A single arginine stands out in this site on a mycobacterial nuclear transport factor 2 family protein, the only positive side chain among several acidic ones and a few hydrophobic helix faces. The binder is an antibody Fv. All complexes are predicted, and effects on binding are inferred from those models rather than measured.

Target: MSTSVAVSDGGDAQQSENLNLILAFFAALSDGRYDDAQALLRPQASWWVLHKRGYVDPAIWFSGLANLFPEGLQFKVVGTTVEGPRIALRAEASGKTVTGREFDNAYHFLFEIDAGRICAAWEYGDTLHADRILRG

Starting Fv: VH: EVQLQQSGAELVKPGASVKLSCKASGYTGLNNFIHWVKQRPGRGLEWIGRINLNAGVAKYNEKFKSKATLTVDKPSSTAYMQLSSLTSEDSAVYYCARFGKIGGVPSDYWGQGTTLTVSS VL: QAVVTQESALTTSPGETVTLTCRSSTGAVTLAHGVNWVQEKPDHLFTGLIGGTNNRSPGVPARFSGSLIGNKAALTITGAQTEDEAIYFCALRYNKLIVFGGGTKLTVL

In silico complex, binder last:
Amino acid sequence: MSTSVAVSDGGDAQQSENLNLILAFFAALSDGRYDDAQALLRPQASWWVLHKRGYVDPAIWFSGLANLFPEGLQFKVVGTTVEGPRIALRAEASGKTVTGREFDNAYHFLFEIDAGRICAAWEYGDTLHADRILRG
Amino acid sequence: EVQLQQSGAELVKPGASVKLSCKASGYTGLNNFIHWVKQRPGRGLEWIGRINLNAGVAKYNEKFKSKATLTVDKPSSTAYMQLSSLTSEDSAVYYCARFGKIGGVPSDYWGQGTTLTVSS
Amino acid sequence: QAVVTQESALTTSPGETVTLTCRSSTGAVTLAHGVNWVQEKPDHLFTGLIGGTNNRSPGVPARFSGSLIGNKAALTITGAQTEDEAIYFCALRYNKLIVFGGGTKLTVL
Repeated sequence: MSTSVAVSDGGDAQQSENLNLILAFFAALSDGRYDDAQALLRPQASWWVLHKRGYVDPAIWFSGLANLFPEGLQFKVVGTTVEGPRIALRAEASGKTVTGREFDNAYHFLFEIDAGRICAAWEYGDTLHADRILRG
Repeated sequence: EVQLQQSGAELVKPGASVKLSCKASGYTGLNNFIHWVKQRPGRGLEWIGRINLNAGVAKYNEKFKSKATLTVDKPSSTAYMQLSSLTSEDSAVYYCARFGKIGGVPSDYWGQGTTLTVSS
Repeated sequence: QAVVTQESALTTSPGETVTLTCRSSTGAVTLAHGVNWVQEKPDHLFTGLIGGTNNRSPGVPARFSGSLIGNKAALTITGAQTEDEAIYFCALRYNKLIVFGGGTKLTVL
């Protein structure tokens, strides 16, 4: 990965813009601004999730988050690795469900960014932990 | 068509309470918040807080926590703001607003404002 | 608590380019602040101009643009017109909270 922080002035600017986009995406999720978060994806963006072992429609995914976490799902970014158009990201999530349960989890995401939009994401999390909390 | 229709002007005495309303219609996105904003003459805009129209959960600017109470009536999609223990400092125009994006396009909507006059 | 600062007043002339700025007391303004720019005209008429820092709202003239410049948010009016005389507010997001700037009174003479 990116020790390609070999960073030229131009390369760093693009990688910094990409990272700022991802941070804005998580800020929107944390605030419960799910339309704002979705708008950072390109229209045909792919979103893969571990608990389904497959791709999901991002519109359905964000609608589900809005219903389950109406006040937002907060993410604390704990580390990133940036290589060109890709960002690997470790995050810790917390939030309150619509039924009032406290939720927490840990995630790893891989994002690909093109022309200022998220074009692909792969979402990994602790599916057993999440299931235990959400099922009760 | 998104609309935010606010209740009419209010004239009230110091020490009283007042309840202002904001009826939302036409919005189809996922940003389910109604924000409340205060404007006094010669003073800019102050954000009071927000409430989720579906969940009924409010968040407040700390300055307004003891002054304002935000509630919602889900069936009518109407947000309310109650202001208590009114003083002349509460005389202002109060707006409700929605902020956000739909499909990448900013979609900010403001109500017409409610003038509150607190006089003895 | 974060403070958002704008120029109190600016004067320009028809046809001139003018830039209004919006600064955060907490540091550089970023895309995560989700900057909004709002125009207030007489009779408390509010119009959203820019959302998400640089996205122009439908129906807003192309002469209005938003950007990040020198750690600040900026609203640029390229070729100001007399009807642009108004008060302009920015708003920044801080973890579910919104803070408005004090507003810039733009005079077009």

Antibody residues are marked HC (heavy chain) or LC (light chain) and numbered sequentially along each chain; unmarked residues belong to the target. Each trial modifies the template, the best design so far, initially the starting Fv.

## Trial 1

HC Gly100Arg with LC Arg93Trp ranks worse. In CDR-L3, tryptophan removes a like-charge pairing with Arg33 and lies against Asp31 and Arg33, while the new CDR-H3 arginine only grazes Asp35 and Asp36. HC Leu30 loses its hold on Tyr34 and Asp35, which may outweigh the relief.

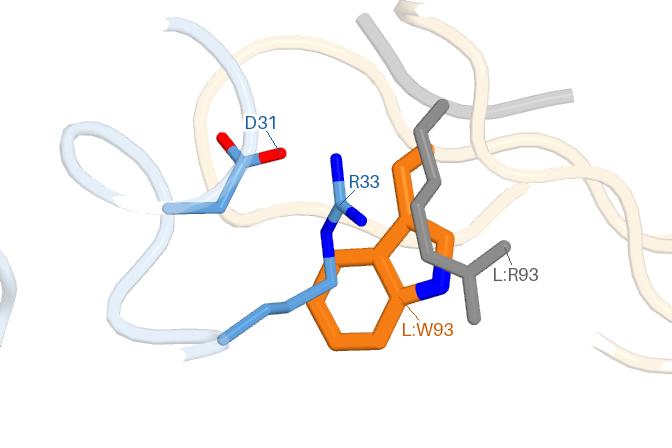
LC Arg93Trp beside Asp31 and Arg33, with the old side chain gray, the new orange and target residues blue. Throughout, dashed lines are the polar contacts of just the one model drawn; the text goes by what most predictions agree on, which may be fewer bonds.

## Trial 2

HC Gly29Pro and LC Lys96Asp are expected to reduce affinity sharply, and yield no reliable complex. The lysine lay against Asp31 and hydrogen-bonded to the Glu71 backbone, acidic surroundings likely to repel aspartate. Proline may also distort CDR-H1.

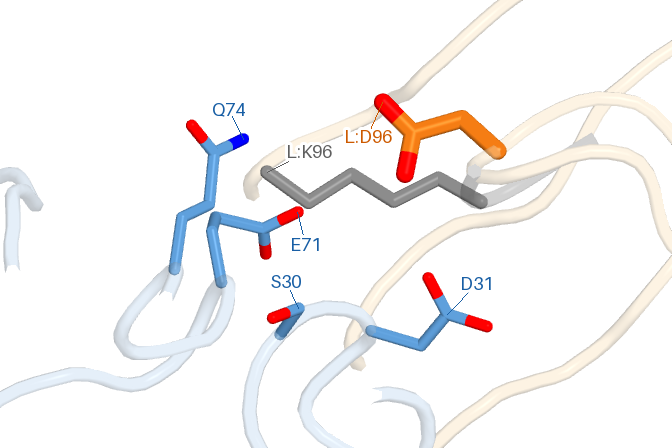
LC Lys96Asp, overlaid on the template pose, near Asp31 and Glu71.

## Trial 3

HC Val57Leu with LC Arg93Ile leaves the ranking essentially unchanged. Leucine rests against Glu71 as valine did, and isoleucine keeps the contact with Arg33. Removing the like charge brings no evident benefit.

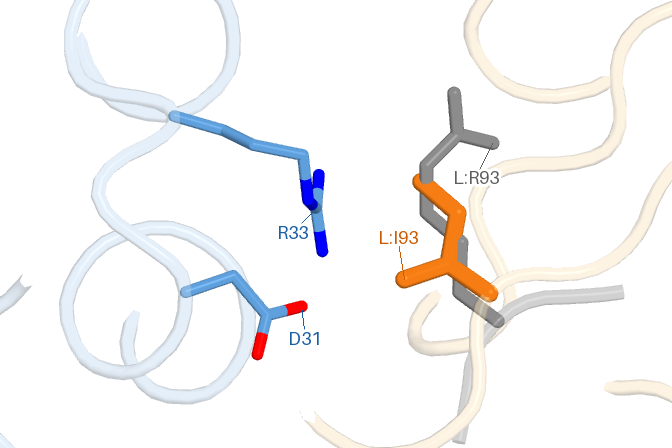
LC Arg93Ile beside Asp31 and Arg33.

## Trial 4

Together, HC Tyr27Phe, HC Phe33Leu and LC Ala32Asp rank far worse, with no dependable placement. The first deletes the hydroxyl bonded to Asp35, the second shrinks the cover over Gly32, and the third puts charge near nonpolar Leu23, Ala24 and Ala27. Any could be responsible.

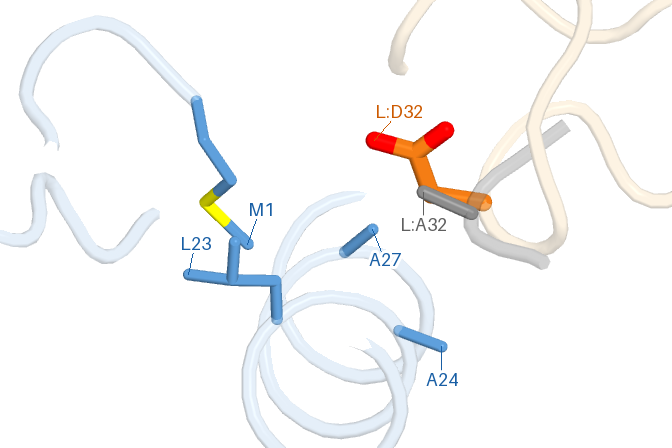
LC Ala32Asp near Leu23, Ala24 and Ala27.

## Trial 5

HC Phe33Tyr plus LC Ala32Ile is expected to reduce affinity. Tyrosine trades contact with Gly32 for a hydrogen bond to the Pro70 backbone, and isoleucine reaches Leu23 and Ala24. However, the HC Lys101 backbone releases Asp36, suggesting that the extra bulk unsettles CDR-H3.

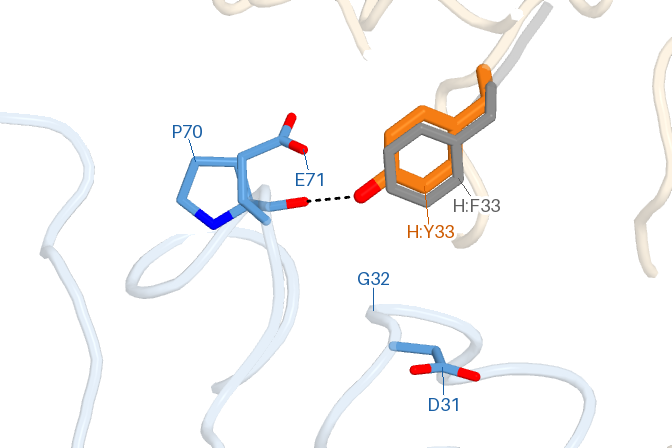
HC Phe33Tyr among Gly32, Pro70 and Glu71.

## Trial 6

The design with HC Leu30Ile and LC Leu31Ile ranks worse. The light-chain isoleucine still meets Leu21, but the heavy-chain one loses Phe62, Ser63 and Ala66, perhaps because it branches closer to the backbone. Hydrogen bonds to Asp36 and the HC Arg50 salt bridge with Glu71 also disappear.

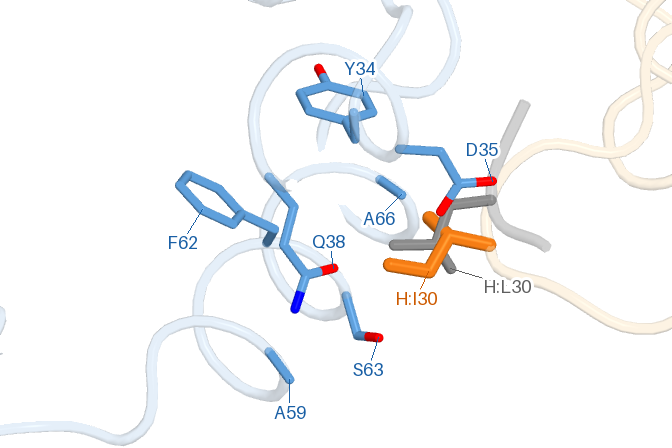
HC Leu30Ile with Tyr34, Phe62, Ser63 and Ala66.

## Trial 7

HC Gly29Leu and HC Asn31Ser are expected to reduce affinity substantially. In CDR-H1, serine preserves asparagine's hydrogen bonds to the Tyr34 and Asp35 backbone but misses Arg33 and Asp36. Leucine adds no real contact and may restrict a loop that needs glycine's flexibility.

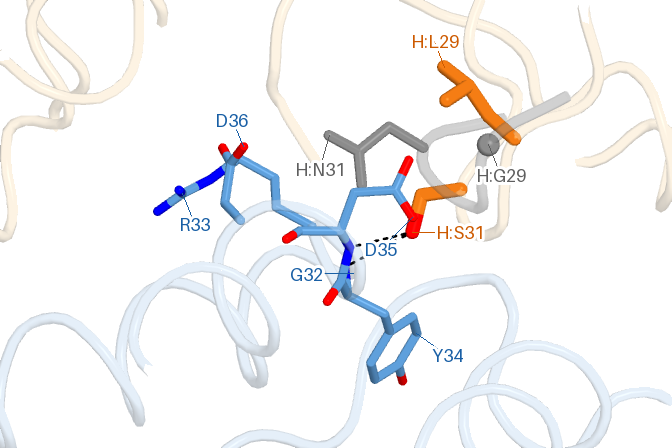
HC Asn31Ser and HC Gly29Leu near Tyr34, Asp35 and Asp36.

## Trial 8

HC Leu30Phe with HC Gly100Lys ranks far worse, and the complex cannot be modelled with confidence. A rigid ring may not fit where leucine nestled between Tyr34 and Phe62, or lysine may crowd CDR-H3 near Asp36.

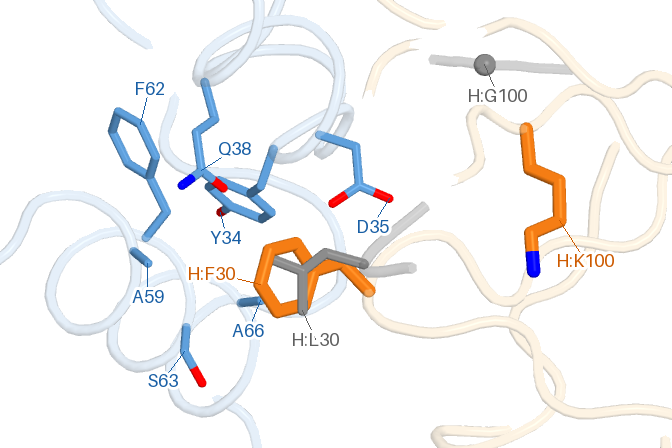
HC Leu30Phe and HC Gly100Lys, with Tyr34, Asp35 and Phe62 shown.

## Trial 9

HC Lys101Gly with HC Val105Asn is expected to enhance affinity, and both enter the template. Glycine gives up lysine's contacts with Asp36 and Ala39, but neighbouring HC Ile102 now bonds to Asp36 through its backbone and reaches Leu40. CDR-H3 seems to settle differently, although HC Asn31 loses some bonds. HC position 105 makes no lasting contact before or after, so its contribution is unclear.

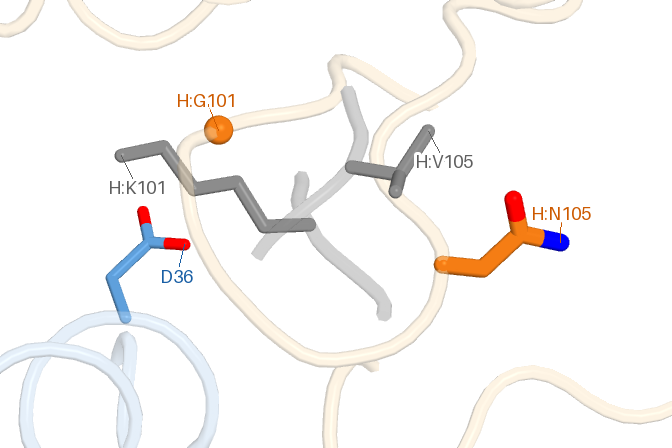
HC Lys101Gly and HC Val105Asn with Asp36, the old binder overlaid on the new pose.

## Trial 10

Combining HC Gly29Arg, HC Asn31Tyr and HC Asn52Ser ranks far worse. Arginine finds no partner, the backbone bond from HC position 31 to Asp35 goes, and serine loses asparagine's bond to the Pro70 backbone. The Fv moves, and the Glu71 salt bridge breaks.

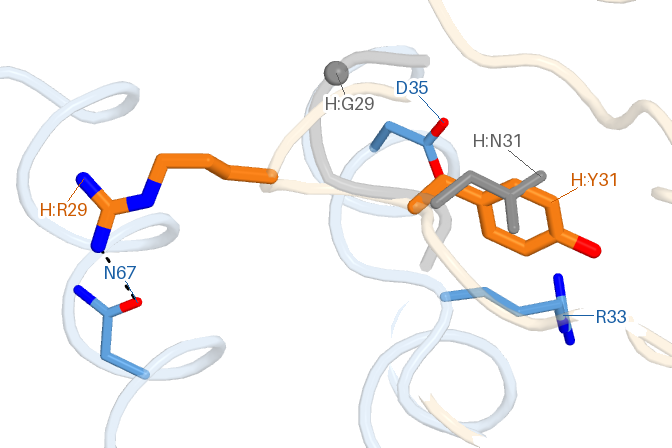
HC Asn31Tyr and HC Gly29Arg with Arg33, Asp35 and Asn67.

## Trial 11

HC Thr28Ile with LC Ala32Asp is expected to reduce affinity greatly, leaving no credible binding mode. Threonine only skimmed Asp35. As in trial 4, a carboxylate facing the nonpolar helix is a plausible cause, though it is never tested alone.

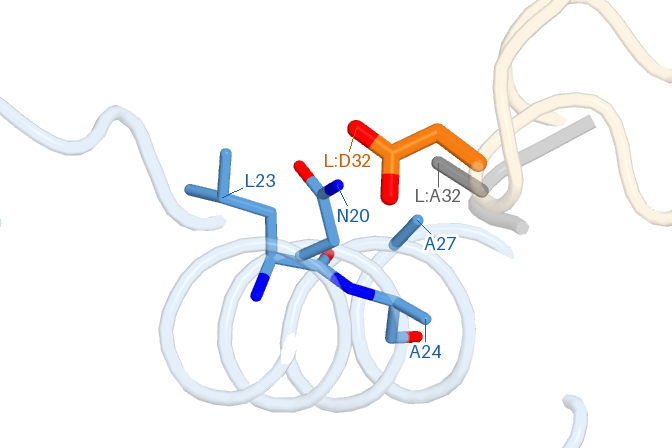
LC Ala32Asp, overlaid on the template pose, near Leu23, Ala24 and Ala27.

## Trial 12

HC Arg50Ser, LC Arg93Lys and LC Lys96Tyr rank far worse. Serine forfeits the Glu71 salt bridge and a bond to the Asp31 backbone. Tyrosine touches Asp31 without the former hydrogen bond, and the new lysine scarcely reaches Arg33. The Fv repositions, probably because it has lost two positive charges facing this acidic patch.

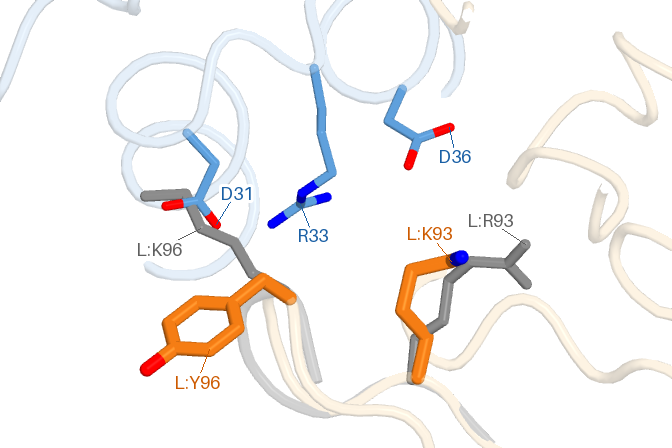
LC Lys96Tyr and LC Arg93Lys near Asp31 and Arg33, the old binder overlaid on the new pose.

## Trial 13

HC Ile34Leu, HC Asn54Lys and HC Ile102Phe rank better, and all join the template. In CDR-H2, the long lysine reaches Asn67 for a new hydrogen bond. Phenylalanine keeps Asp36 and Leu40 and exchanges Ala39 for Ala24, which LC Leu31 now also contacts. HC Leu34 stays off the target. The credit cannot be divided among the three.

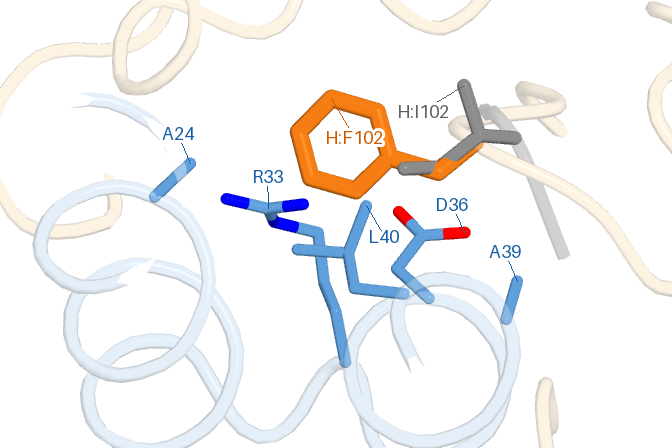
HC Ile102Phe among Ala24, Asp36, Ala39 and Leu40.

## Trial 14

A large reduction in affinity is expected from HC Asn52Leu, LC Leu31Tyr and LC Asn95Asp, which give no trustworthy complex. Leucine cannot donate asparagine's bond to Pro70, tyrosine may be too large against Leu21 and Ala24, and aspartate brings like charge toward Asp31.

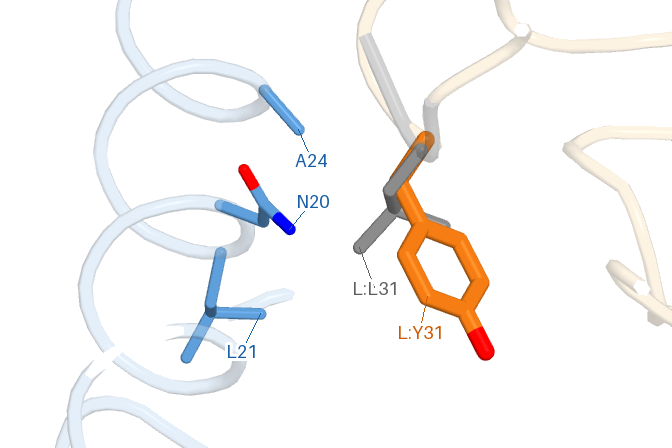
LC Leu31Tyr, overlaid on the template pose, near Leu21 and Ala24.

## Trial 15

HC Ala55Val, HC Val57Leu and LC Lys96Arg rank about level with the template. The larger aliphatic residues still rest against Pro70 and Glu71. Arginine keeps the positive charge beside Asp31, bonding to the Ser30 backbone in place of lysine's bonds to Asp31 and Glu71.

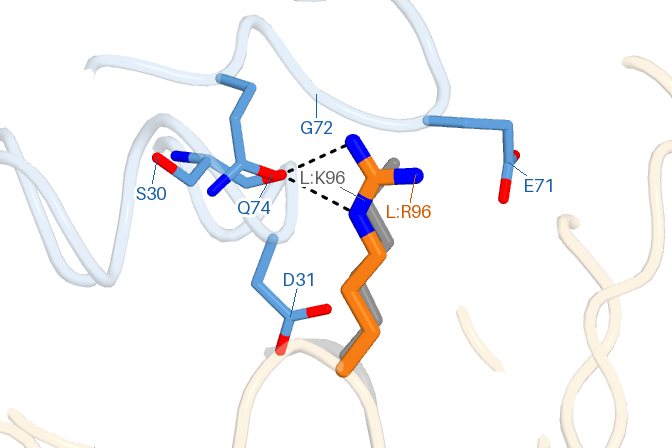
LC Lys96Arg near Ser30, Asp31 and Glu71.

## Trial 16

HC Phe102Ser with LC Asn95Lys is expected to leave affinity much the same. Serine loses the ring's contacts with Ala24 and Leu40 but retains the backbone bond to Asp36, and the new lysine makes no lasting contact. Added links from HC Lys59 to Asp31 and from HC Gly103 to Asp36 may compensate.

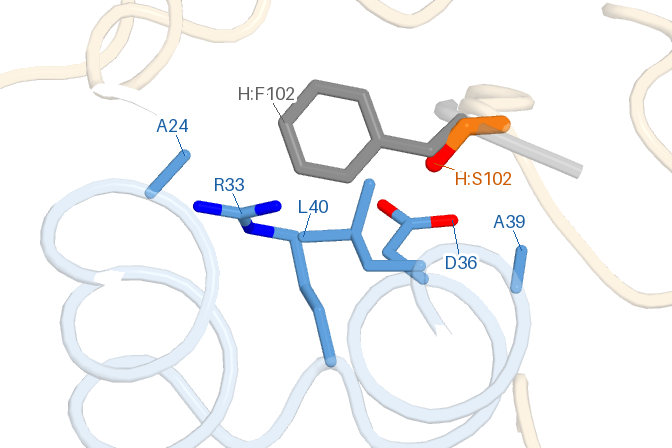
HC Phe102Ser near Ala24, Asp36 and Leu40.

## Trial 17

HC Gly29Asn with HC Asn52Phe ranks far worse. Phenylalanine leans against Pro70 but cannot hydrogen-bond to its backbone. The new asparagine hardly engages Asp35, while adjacent HC Leu30 loses Tyr34 and Asp35, consistent with a disturbed CDR-H1.

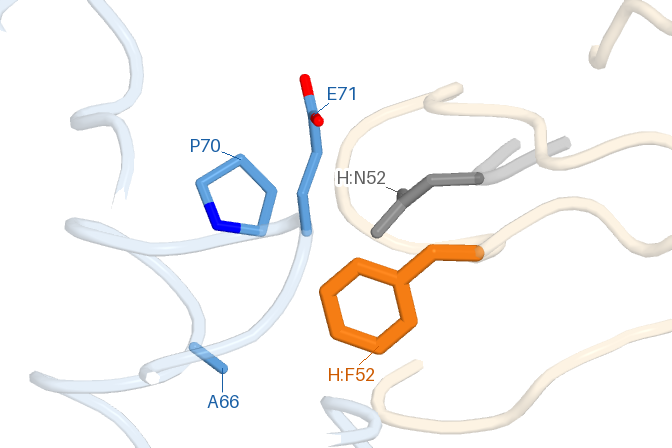
HC Asn52Phe near Ala66, Pro70 and Glu71.

## What the target favors

The best design carries HC Ile34Leu, Asn54Lys, Lys101Gly, Ile102Phe and Val105Asn. It ranks far better than the starting Fv and has a confidently predicted interface.

Final Fv: VH: EVQLQQSGAELVKPGASVKLSCKASGYTGLNNFLHWVKQRPGRGLEWIGRINLKAGVAKYNEKFKSKATLTVDKPSSTAYMQLSSLTSEDSAVYYCARFGGFGGNPSDYWGQGTTLTVSS VL: QAVVTQESALTTSPGETVTLTCRSSTGAVTLAHGVNWVQEKPDHLFTGLIGGTNNRSPGVPARFSGSLIGNKAALTITGAQTEDEAIYFCALRYNKLIVFGGGTKLTVL

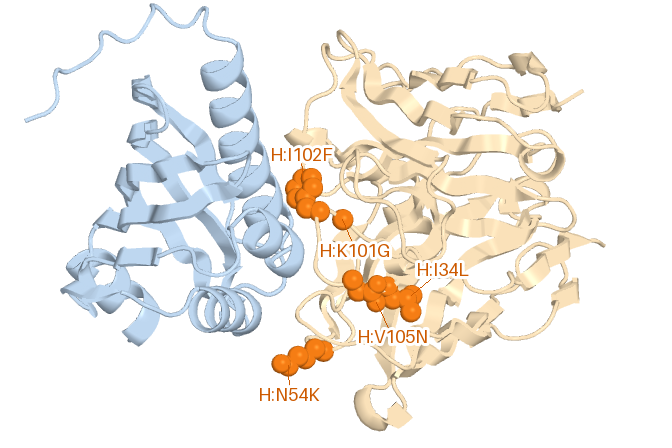
The final complex, with the target pale blue, the binder pale orange and changed side chains as orange spheres.

The predictions favor positive side chains at HC position 50 and LC position 96, facing Asp31 and Glu71, with lysine or arginine serving at the latter. They favor leucine at HC position 30 against Tyr34 and Phe62, asparagine at HC position 52 for the Pro70 backbone, and backbone hydrogen bonds from CDR-H1 to Asp35 and from CDR-H3 to Asp36. The best design also uses HC Phe33 over Gly32, HC Lys54 at Asn67, a flexible HC Gly101, and LC Leu31 and LC Ala32 against the helix bearing Leu21 and Ala24.

HC positions 55, 57 and 102 appear more tolerant, and removing the like charge opposite Arg33 shows no advantage. The models argue against aspartate at LC positions 32 and 96, and against replacing HC Gly29, Leu30, Asn31, Asn52 or Gly100. Because every trial combines changes, these preferences for individual positions remain inferences.